Designing a minibinder against a hemerythrin domain-containing protein

A lone phenylalanine is the only aromatic residue in this binding site on a hemerythrin domain-containing protein. The helices around it present leucines and an isoleucine, a pair of glutamines and many acidic side chains.

The target's sequence is: MSQISQYMTQDHRACDERFASAEEAVSTQDWESAAVQFEGFQQAMERHLGMEEETLFPEFEQATGNTMGPTQMMRMEHEQMRDLIRQLAAALHAQDVDTYLGVSETLLIMMQQHNVKEEQILYPMTDQALGGTDVLDRMQQR

The starting design, a minibinder of 70 residues, is: QSLEALIKVLVPIVDFSEEVVELLERLADVDSPEEAEEIIRRLEKLMQNSDPPQAVVLRILLRRYRRRNR

The predicted pose of the binder on its target:
Amino acid sequence: MSQISQYMTQDHRACDERFASAEEAVSTQDWESAAVQFEGFQQAMERHLGMEEETLFPEFEQATGNTMGPTQMMRMEHEQMRDLIRQLAAALHAQDVDTYLGVSETLLIMMQQHNVKEEQILYPMTDQALGGTDVLDRMQQR
Amino acid sequence: QSLEALIKVLVPIVDFSEEVVELLERLADVDSPEEAEEIIRRLEKLMQNSDPPQAVVLRILLRRYRRRNR
């Protein structure tokens, strides 16, 4: 069990929890809670994606020489998820429950597919390539 | 989108136990409110013992079921 995989997988679970809390608040039309929970979800997701894009992926690419592999795919999926999160923010601001829940369904599927690829394929590769480096410490300081 | 479709997409992605998969598939097809409640009760008990990703996704699925079928 490597420290990078363990930390990043645990961070996925924290993002999942915040996603679910925001959706629950919207589904019950508790708009004050929904605003708070969604902001928490948005911040957790941006911290997670930032750790990957600014530190983990560049270090992996440098260590392996592989810039056309899995990290390029993950960056593309990050942008797709950001677009969905922007759509969630707009639906929340409009207090549009049905639009929020529809977009949230799409994002749920994308997040689970994305997370599985990272957890089963990419993170183990980063453990191998970057174990013993300071990469985990640097991600945690963000 | 229908709950059945969401379940079919998520089952191969989220590593649910065979029992959870069977119960979710039964829930998608059930006509009886009494049978649905029994299935939901079983899923909620299993959710309490599941790892975090399974529990979170299951919680979302059950909330969507209850919203649709009130």
């Amino acid at each position: 069990m490597s420290q990078i995989s363990q930390y990043m997988t645990q961070d996925h679970r924290a993002c999942d929890e915040r996603f679910a809390s925001a959706e629950e608040a919207v589904s019950t039309q508790d708009w004050e809670s929904a605003a708070v929970q969604f902001e928490g979800f948005q911040q957790a997701m941006e911290r997670h994606l930032g750790m990957e894009e600014e530190t983990l992926f560049p270090e992996f690419e440098q260590a392996t020489g592989n810039t056309m592999g899995p990290t390029q795919m993950m960056r593309m999926e990050h942008e797709q998820m950001r677009d969905l999160i922007r759509q969630l923010a707009a639906a929340l601001h409009a207090q549009d429950v049905d639009t929020y829940l529809g977009v949230s369904e799409t994002l749920l599927i994308m997040m689970q597919q994305h997370n599985v690829k990272e957890e089963q394929i990419l993170y183990p590769m980063t453990d191998q390539a970057l174990g013993g480096t300071d990469v985990l410490d640097r991600m945690q300081q963000r | 989108q229908s709950l059945e479709a969401l379940i079919k997409v998520l089952v191969p992605i989220v590593d649910f136990s065979e029992e959870v998969v069977e119960l979710l598939e039964r829930l998608a097809d059930v006509d009886s409110p009494e049978e649905a409640e029994e299935i939901i009760r079983r899923l909620e008990k299993l959710m309490q013992n599941s790892d975090p990703p399974q529990a979170v996704v299951l919680r979302i699925l059950l909330r969507r079921y209850r919203r649709r079928n009130r």

Every structure and outcome described here is a computed prediction, and none has been measured in an experiment.

The binder meets the target with its first and fourth helices. Each variant is made from the running best, initially the starting design, and compared with it. All changes are to the binder.

In the binder's first helix, L6 rests against the target's E105 and I109. Does L to H at position 6 hurt binding? Yes, it is predicted to hurt badly. The histidine hydrogen-bonds to E105, and binder R64 gains a salt bridge to the same glutamate, but position 6 loses touch with I109. The polar links apparently cannot replace the leucine's nonpolar fit.

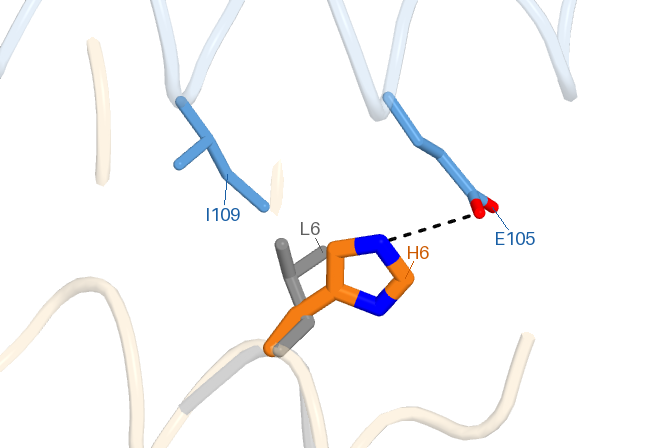
L to H at position 6, with the old side chain in gray, the new one in orange, and target E105 and I109 in blue. Throughout, dashed lines are the polar contacts of just the one model drawn; only those that persist from model to model count as bonds in the text.

Farther along that helix, V14 touches the target's Q112. What is the verdict on V to Q at position 14? Detrimental, by prediction. The glutamine hydrogen-bonds to Q112, but distant contacts disappear, including the salt bridge from binder R67 to target D98. The new bond may come at the price of shifting the whole binder.

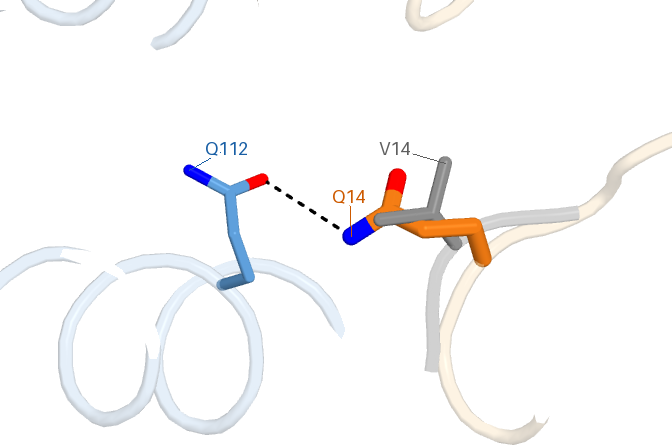
V to Q at position 14, beside target Q112.

In the binder's fourth helix, R64 forms a salt bridge with target E23, hydrogen-bonds to the backbone of target L101, and lies against L101 and E105. Would R to W at position 64 make a stronger or a weaker candidate? Weaker, the prediction suggests. Tryptophan hydrogen-bonds to E23 and touches target E105 and L108, but gives up the salt bridge and the hold on L101. Arginine's charge and reach probably matter more here than bulk.

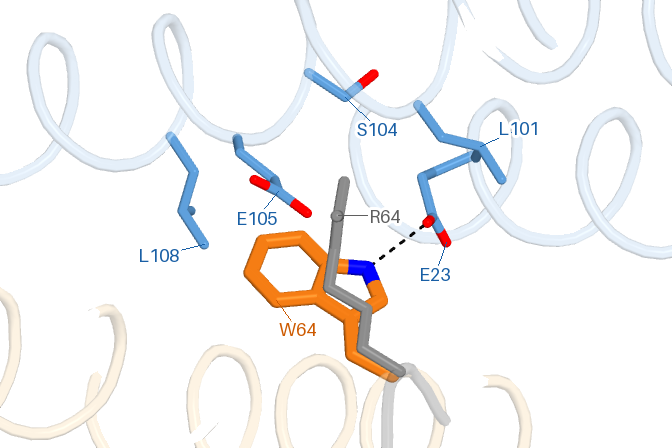
R to W at position 64, among target E23, L101, S104, E105 and L108.

Binder V14 touches target Q112, binder P53 touches target R13, and binder R64 spans target E23, L101 and E105. Would V to L at position 14, P to E at position 53 and R to Y at position 64 together tighten or loosen the grip? They are predicted to loosen it greatly. The binder can no longer be placed reliably on the target. Losing the arginine may contribute, but the changes cannot be judged separately.

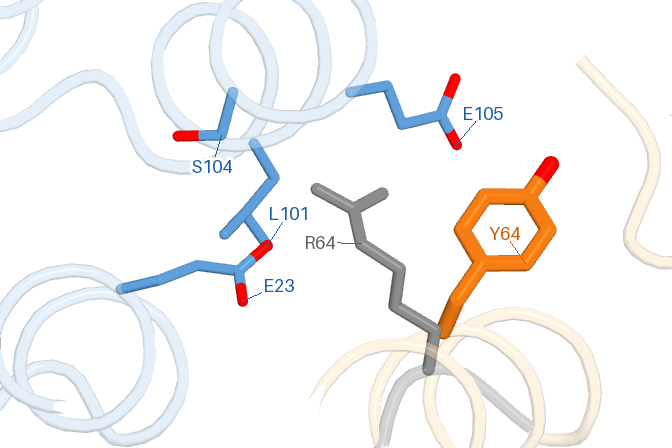
R to Y at position 64, with target E23, L101, S104 and E105.

V56, in the binder's fourth helix, lies against the target's D16 and E17. Does V to I at position 56 sacrifice binding strength? No, predicted strength improves, and this variant becomes the running best. Isoleucine touches the same residues, so its extra carbon probably just fills the space better. Even acidic residues offer carbon atoms for a nonpolar neighbor to lean on.

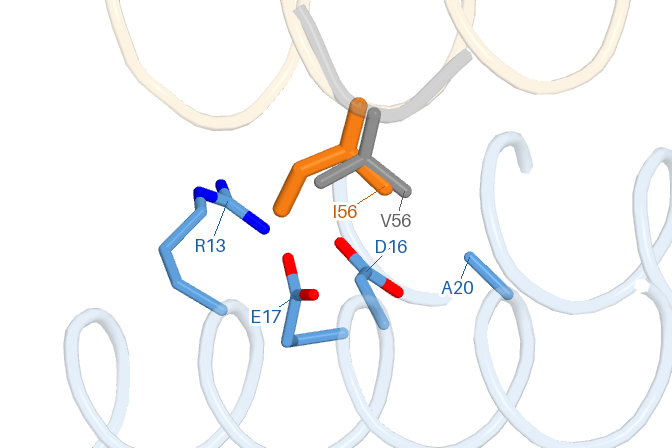
V to I at position 56, with target R13, D16, E17 and A20.

With binder I56 now against target D16 and E17, does I to H at position 56 represent an improvement? No, it is a large predicted regression. Histidine hydrogen-bonds to D16 and touches target R13, and salt bridges form near the binder's end. However, binder I60 leaves target F19, and binder L10 leaves target I109. The polar ring seems to unsettle the nonpolar center of the interface.

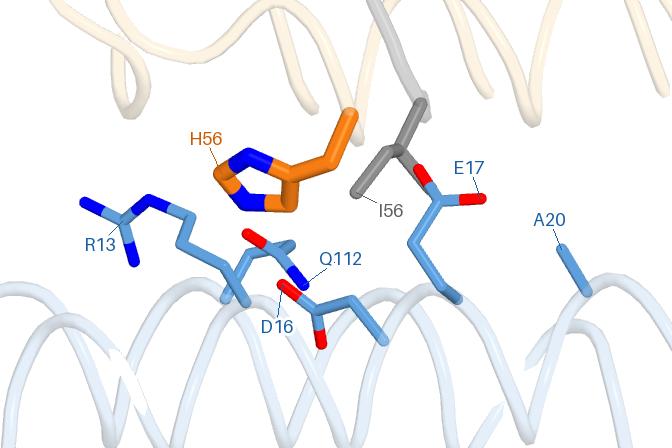
I to H at position 56, with target R13, D16, E17, A20 and Q112.

Binder L6 still meets target E105 and I109. Does a change as mild as L to I at position 6 hurt binding? Yes, modelled binding suffers. Isoleucine keeps E105 but misses I109, as histidine did. Being nonpolar appears insufficient, and leucine, which branches farther from the backbone, probably has the shape to reach I109.

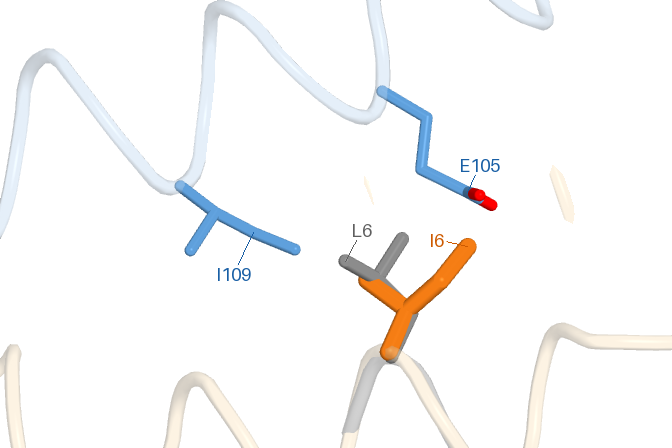
L to I at position 6, beside target E105 and I109.

The target residues that binder I56 touches, D16 and E17, are both negatively charged. What is the verdict on I to K at position 56? Highly detrimental, the prediction says. Lysine lies against target E17 and A20 without forming a salt bridge, while binder P52 and P53 lose target R13 and binder V57 loses target Q112. This spot seems to need a compact shape more than an opposite charge.

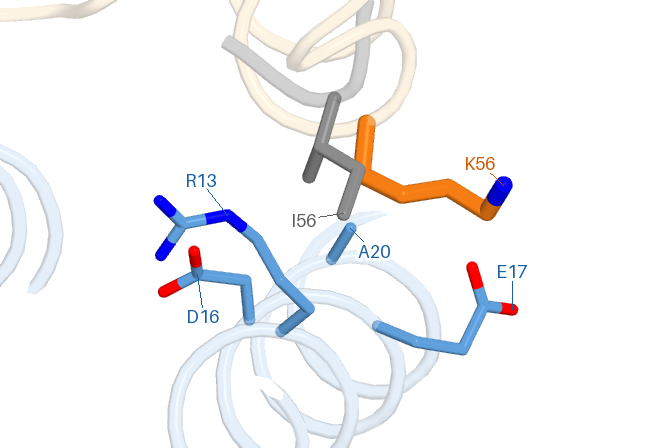
I to K at position 56, with target R13, D16, E17 and A20.

I7, in the binder's first helix, has no lasting contact with the target. Would I to V at position 7 make a stronger or a weaker candidate? Neither; the two are predicted to be about equivalent, and I7 stays. Valine also makes no steady contact, which probably explains why the trim matters so little.

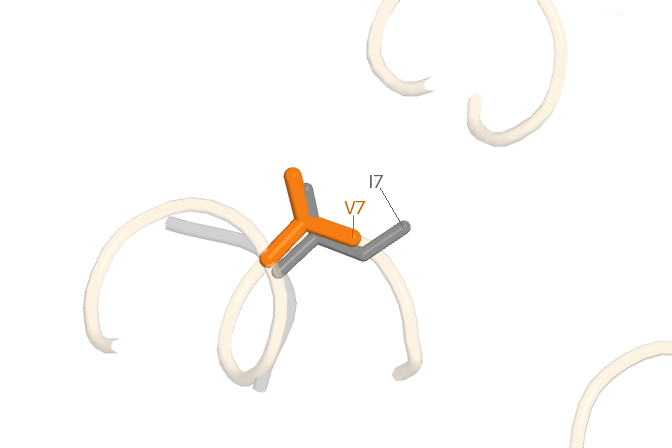
I to V at position 7, with no target residue near enough to be drawn.

Binder I60 nestles against target F19, A20 and L108, while binder V14 touches target Q112 and binder R63 touches target E24. Would V to F at position 14, I to D at position 60 and R to K at position 63 tighten or loosen the grip? Loosen it severely, by prediction, with no dependable bound arrangement emerging. Pressing a charged aspartate into a nonpolar patch is a plausible cause, though no variant tests that change alone.

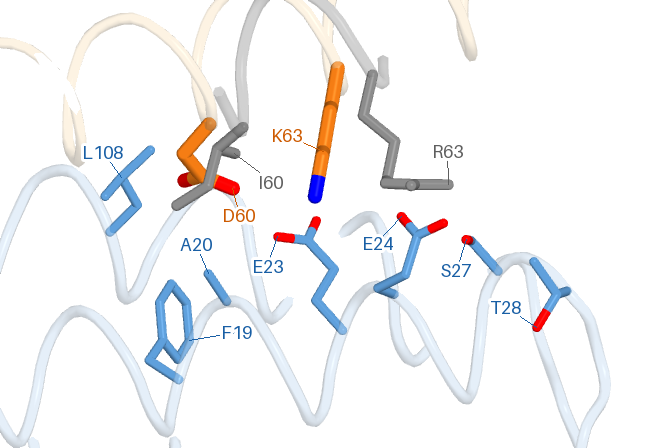
I to D at position 60 and R to K at position 63, with target F19, A20, E23, E24 and L108 among the residues drawn.

In the running best, L10 of the first helix sits against target L108 and I109. Does L to Y at position 10 sacrifice binding strength? Yes, a great deal of predicted strength is lost. Tyrosine keeps both partners, but binder L6 comes away from I109. The larger ring may crowd its neighbor, although the contacts only partly explain so large a drop.

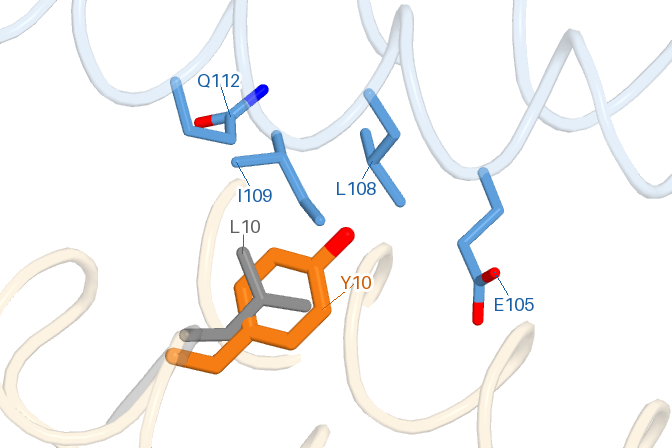
L to Y at position 10, with target E105, L108, I109 and Q112.

Binder R63 now leans on target E24 without forming a salt bridge. Does R to I at position 63 represent an improvement? No, computed binding is neither better nor worse, so the running best stands. Isoleucine touches E24 too, and binder R59 gains a salt bridge to it, while binder V14 loses target Q112. Position 63 apparently does not need a charge.

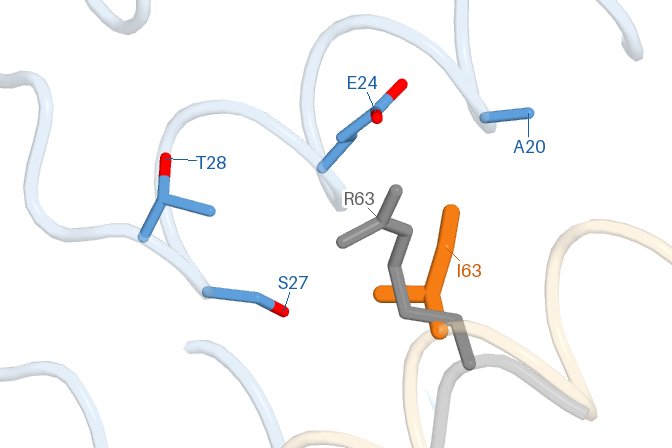
R to I at position 63, with target A20, E24, S27 and T28.

Consider again binder I56, against target D16 and E17. Does I to R at position 56 hurt binding? Yes, the predicted damage is large. The binder's placement becomes too uncertain to read contacts from. Taken with histidine and lysine, the result suggests that larger, polar side chains fit poorly here, even with acids close by.

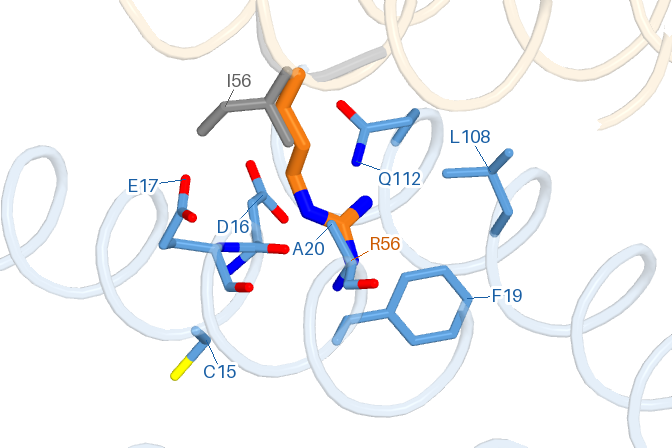
I to R at position 56, laid onto the earlier design's pose, with target residues including D16, E17, F19 and A20.

Binder R64 retains its salt bridge to target E23 and its bond to the backbone of target L101. What is the verdict on R to H at position 64? Strongly detrimental in the prediction. Histidine hydrogen-bonds to target E23 and E105 and still touches L101, but the salt bridge and backbone bond are gone. As with tryptophan, a mostly neutral ring seems a poor substitute for a long, charged side chain.

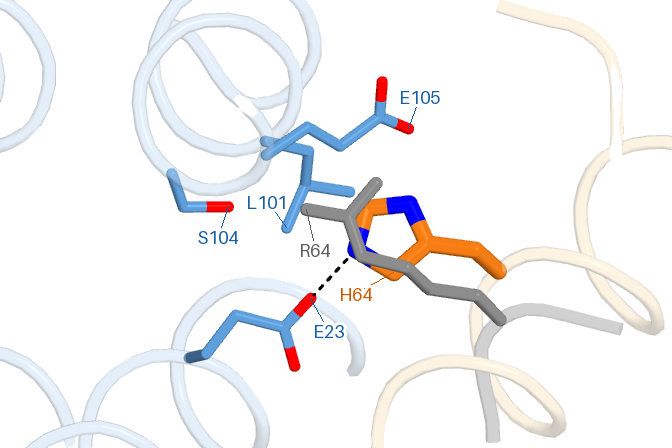
R to H at position 64, with target E23, L101, S104 and E105.

M47, in the binder's third helix, has no steady target contact, while binder R63 touches target E24 and binder R67 touches target L101. Would M to K at position 47, R to I at position 63 and R to V at position 67 make a stronger or a weaker candidate? Stronger, the prediction suggests, and all three changes enter the running best.

K47 makes no steady contact either, I63 keeps E24, and V67 meets target S27. Binder I56 now reaches target R13 and binder R59 engages target A20 and S21, while binder V14 leaves target Q112. The fourth helix may be seated more closely. The change at 63 was neutral alone, and no single change can be credited.

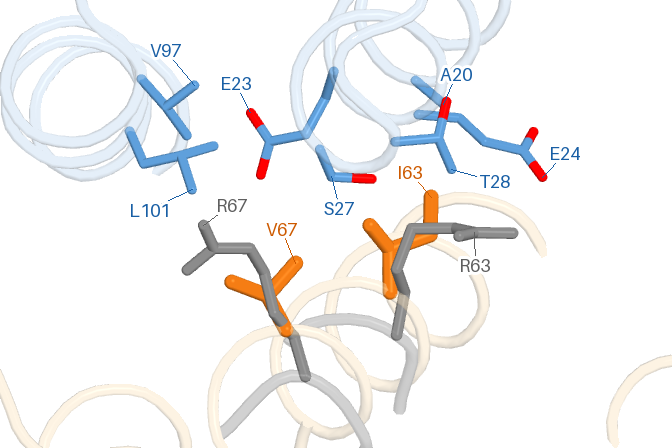
R to I at position 63 and R to V at position 67, with target residues including E23, E24, S27 and L101.

Binder V14 now has no lasting contact with the target. Would V to A at position 14 tighten or loosen the grip? Loosen it, according to the prediction. Alanine has no steady contact either, so the contacts do not explain the loss. Valine may help support the binder's own helices.

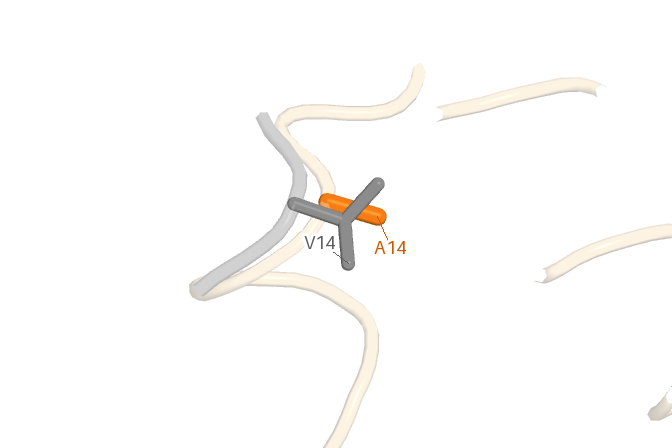
V to A at position 14, with no target residue near enough to be drawn.

Binder L6 touches target E105 and I109, binder I56 touches target R13, D16 and E17, and binder V67 touches target S27. Do L to E at position 6, I to V at position 56 and V to A at position 67 sacrifice binding strength? Yes, predicted strength falls. E6 loses I109 and brings a negative charge close to E105, V56 loses R13, and A67 only grazes S27 and target L101. Repulsion and thinner packing could both contribute, in unknown shares.

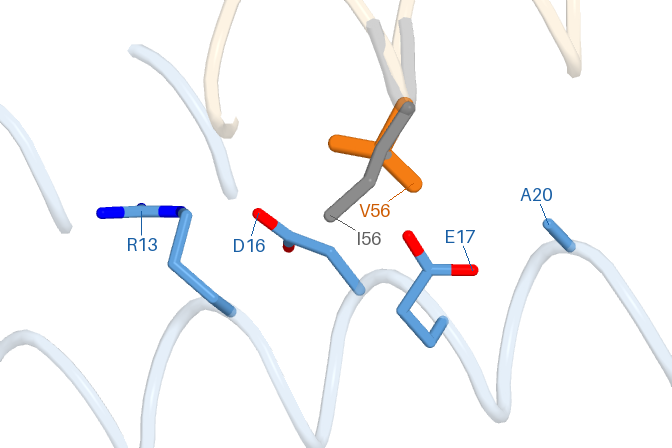
I to V at position 56, with target R13, D16, E17 and A20.

Near the end of the binder's fourth helix, V67 touches only target S27. Does V to Y at position 67 represent an improvement? Yes, a predicted improvement, and it joins the running best. Tyrosine keeps S27, extends to target V97 and L101, and hydrogen-bonds to target D98. Its ring probably covers nonpolar surface that valine cannot reach, while its hydroxyl suits the acid alongside.

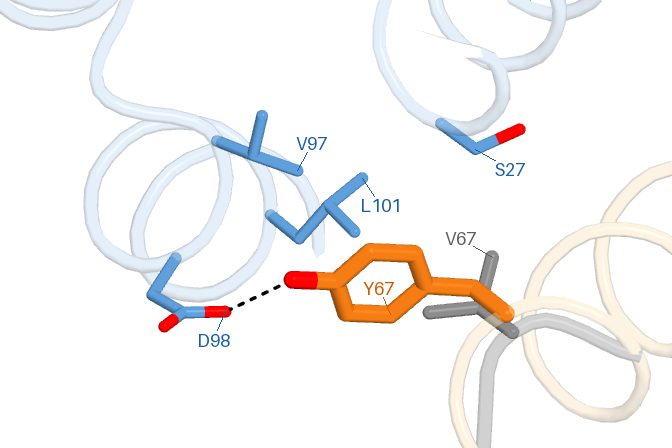
V to Y at position 67, with target S27, V97, D98 and L101.

At the other end of that helix, binder P53 rests on target R13. Does P to D at position 53 hurt binding? No, predicted binding is essentially unchanged, and the proline stays. Aspartate touches R13 without forming a salt bridge, so its charge seems to add little.

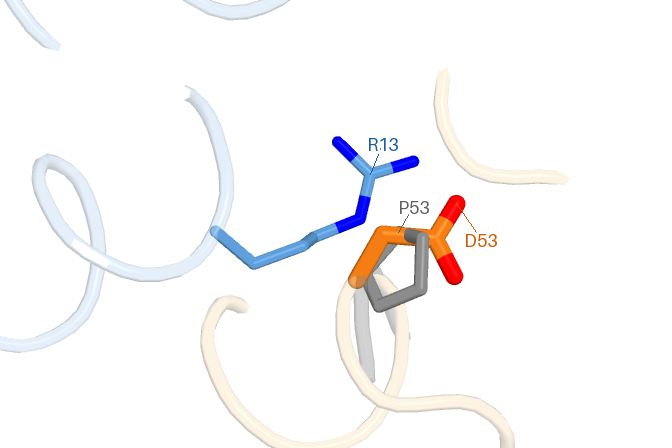
P to D at position 53, beside target R13.

The best design overall is the variant that introduces Y67, and it is predicted to bind far better than the starting design. Relative to the start, it carries M to K at position 47, V to I at position 56, R to I at position 63 and R to Y at position 67.

Its sequence is: QSLEALIKVLVPIVDFSEEVVELLERLADVDSPEEAEEIIRRLEKLKQNSDPPQAIVLRILLIRYRYRNR

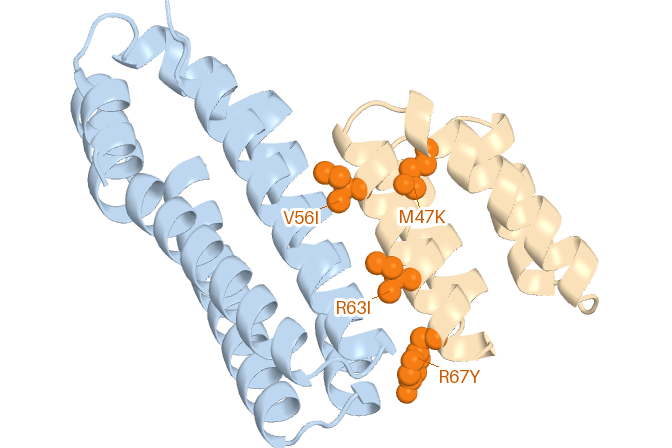
The whole final complex, with the target in pale blue, the binder in pale orange and the side chains that differ from the start as orange spheres.

Against this target, the predictions favor a center of closely fitted aliphatic side chains. They prefer leucines at binder positions 6 and 10, against target I109, and isoleucine at 56, against target R13, D16 and E17. Binder I60 covers target F19, A20 and L108, and binder I13 and V57 meet target Q112, though none of these is tested alone. Valine is preferred to glutamine or alanine at 14, even though it ends without a steady contact.

Toward the end of the fourth helix, the predictions favor arginine at 64, which links target E23 and E105 with the backbone of L101, and tyrosine at 67, which covers target V97 and L101 and bonds to D98. Binder R59 adds salt bridges to target E17 and E24, and positions 7, 53 and 63 tolerate the replacements tried. The predictions argue against polar or positive side chains at 56, rings at 10 or 64, and replacements at 6 that lose target I109. Acidic as this surface is, they do not favor a new hydrogen bond or salt bridge that comes at the cost of nonpolar packing.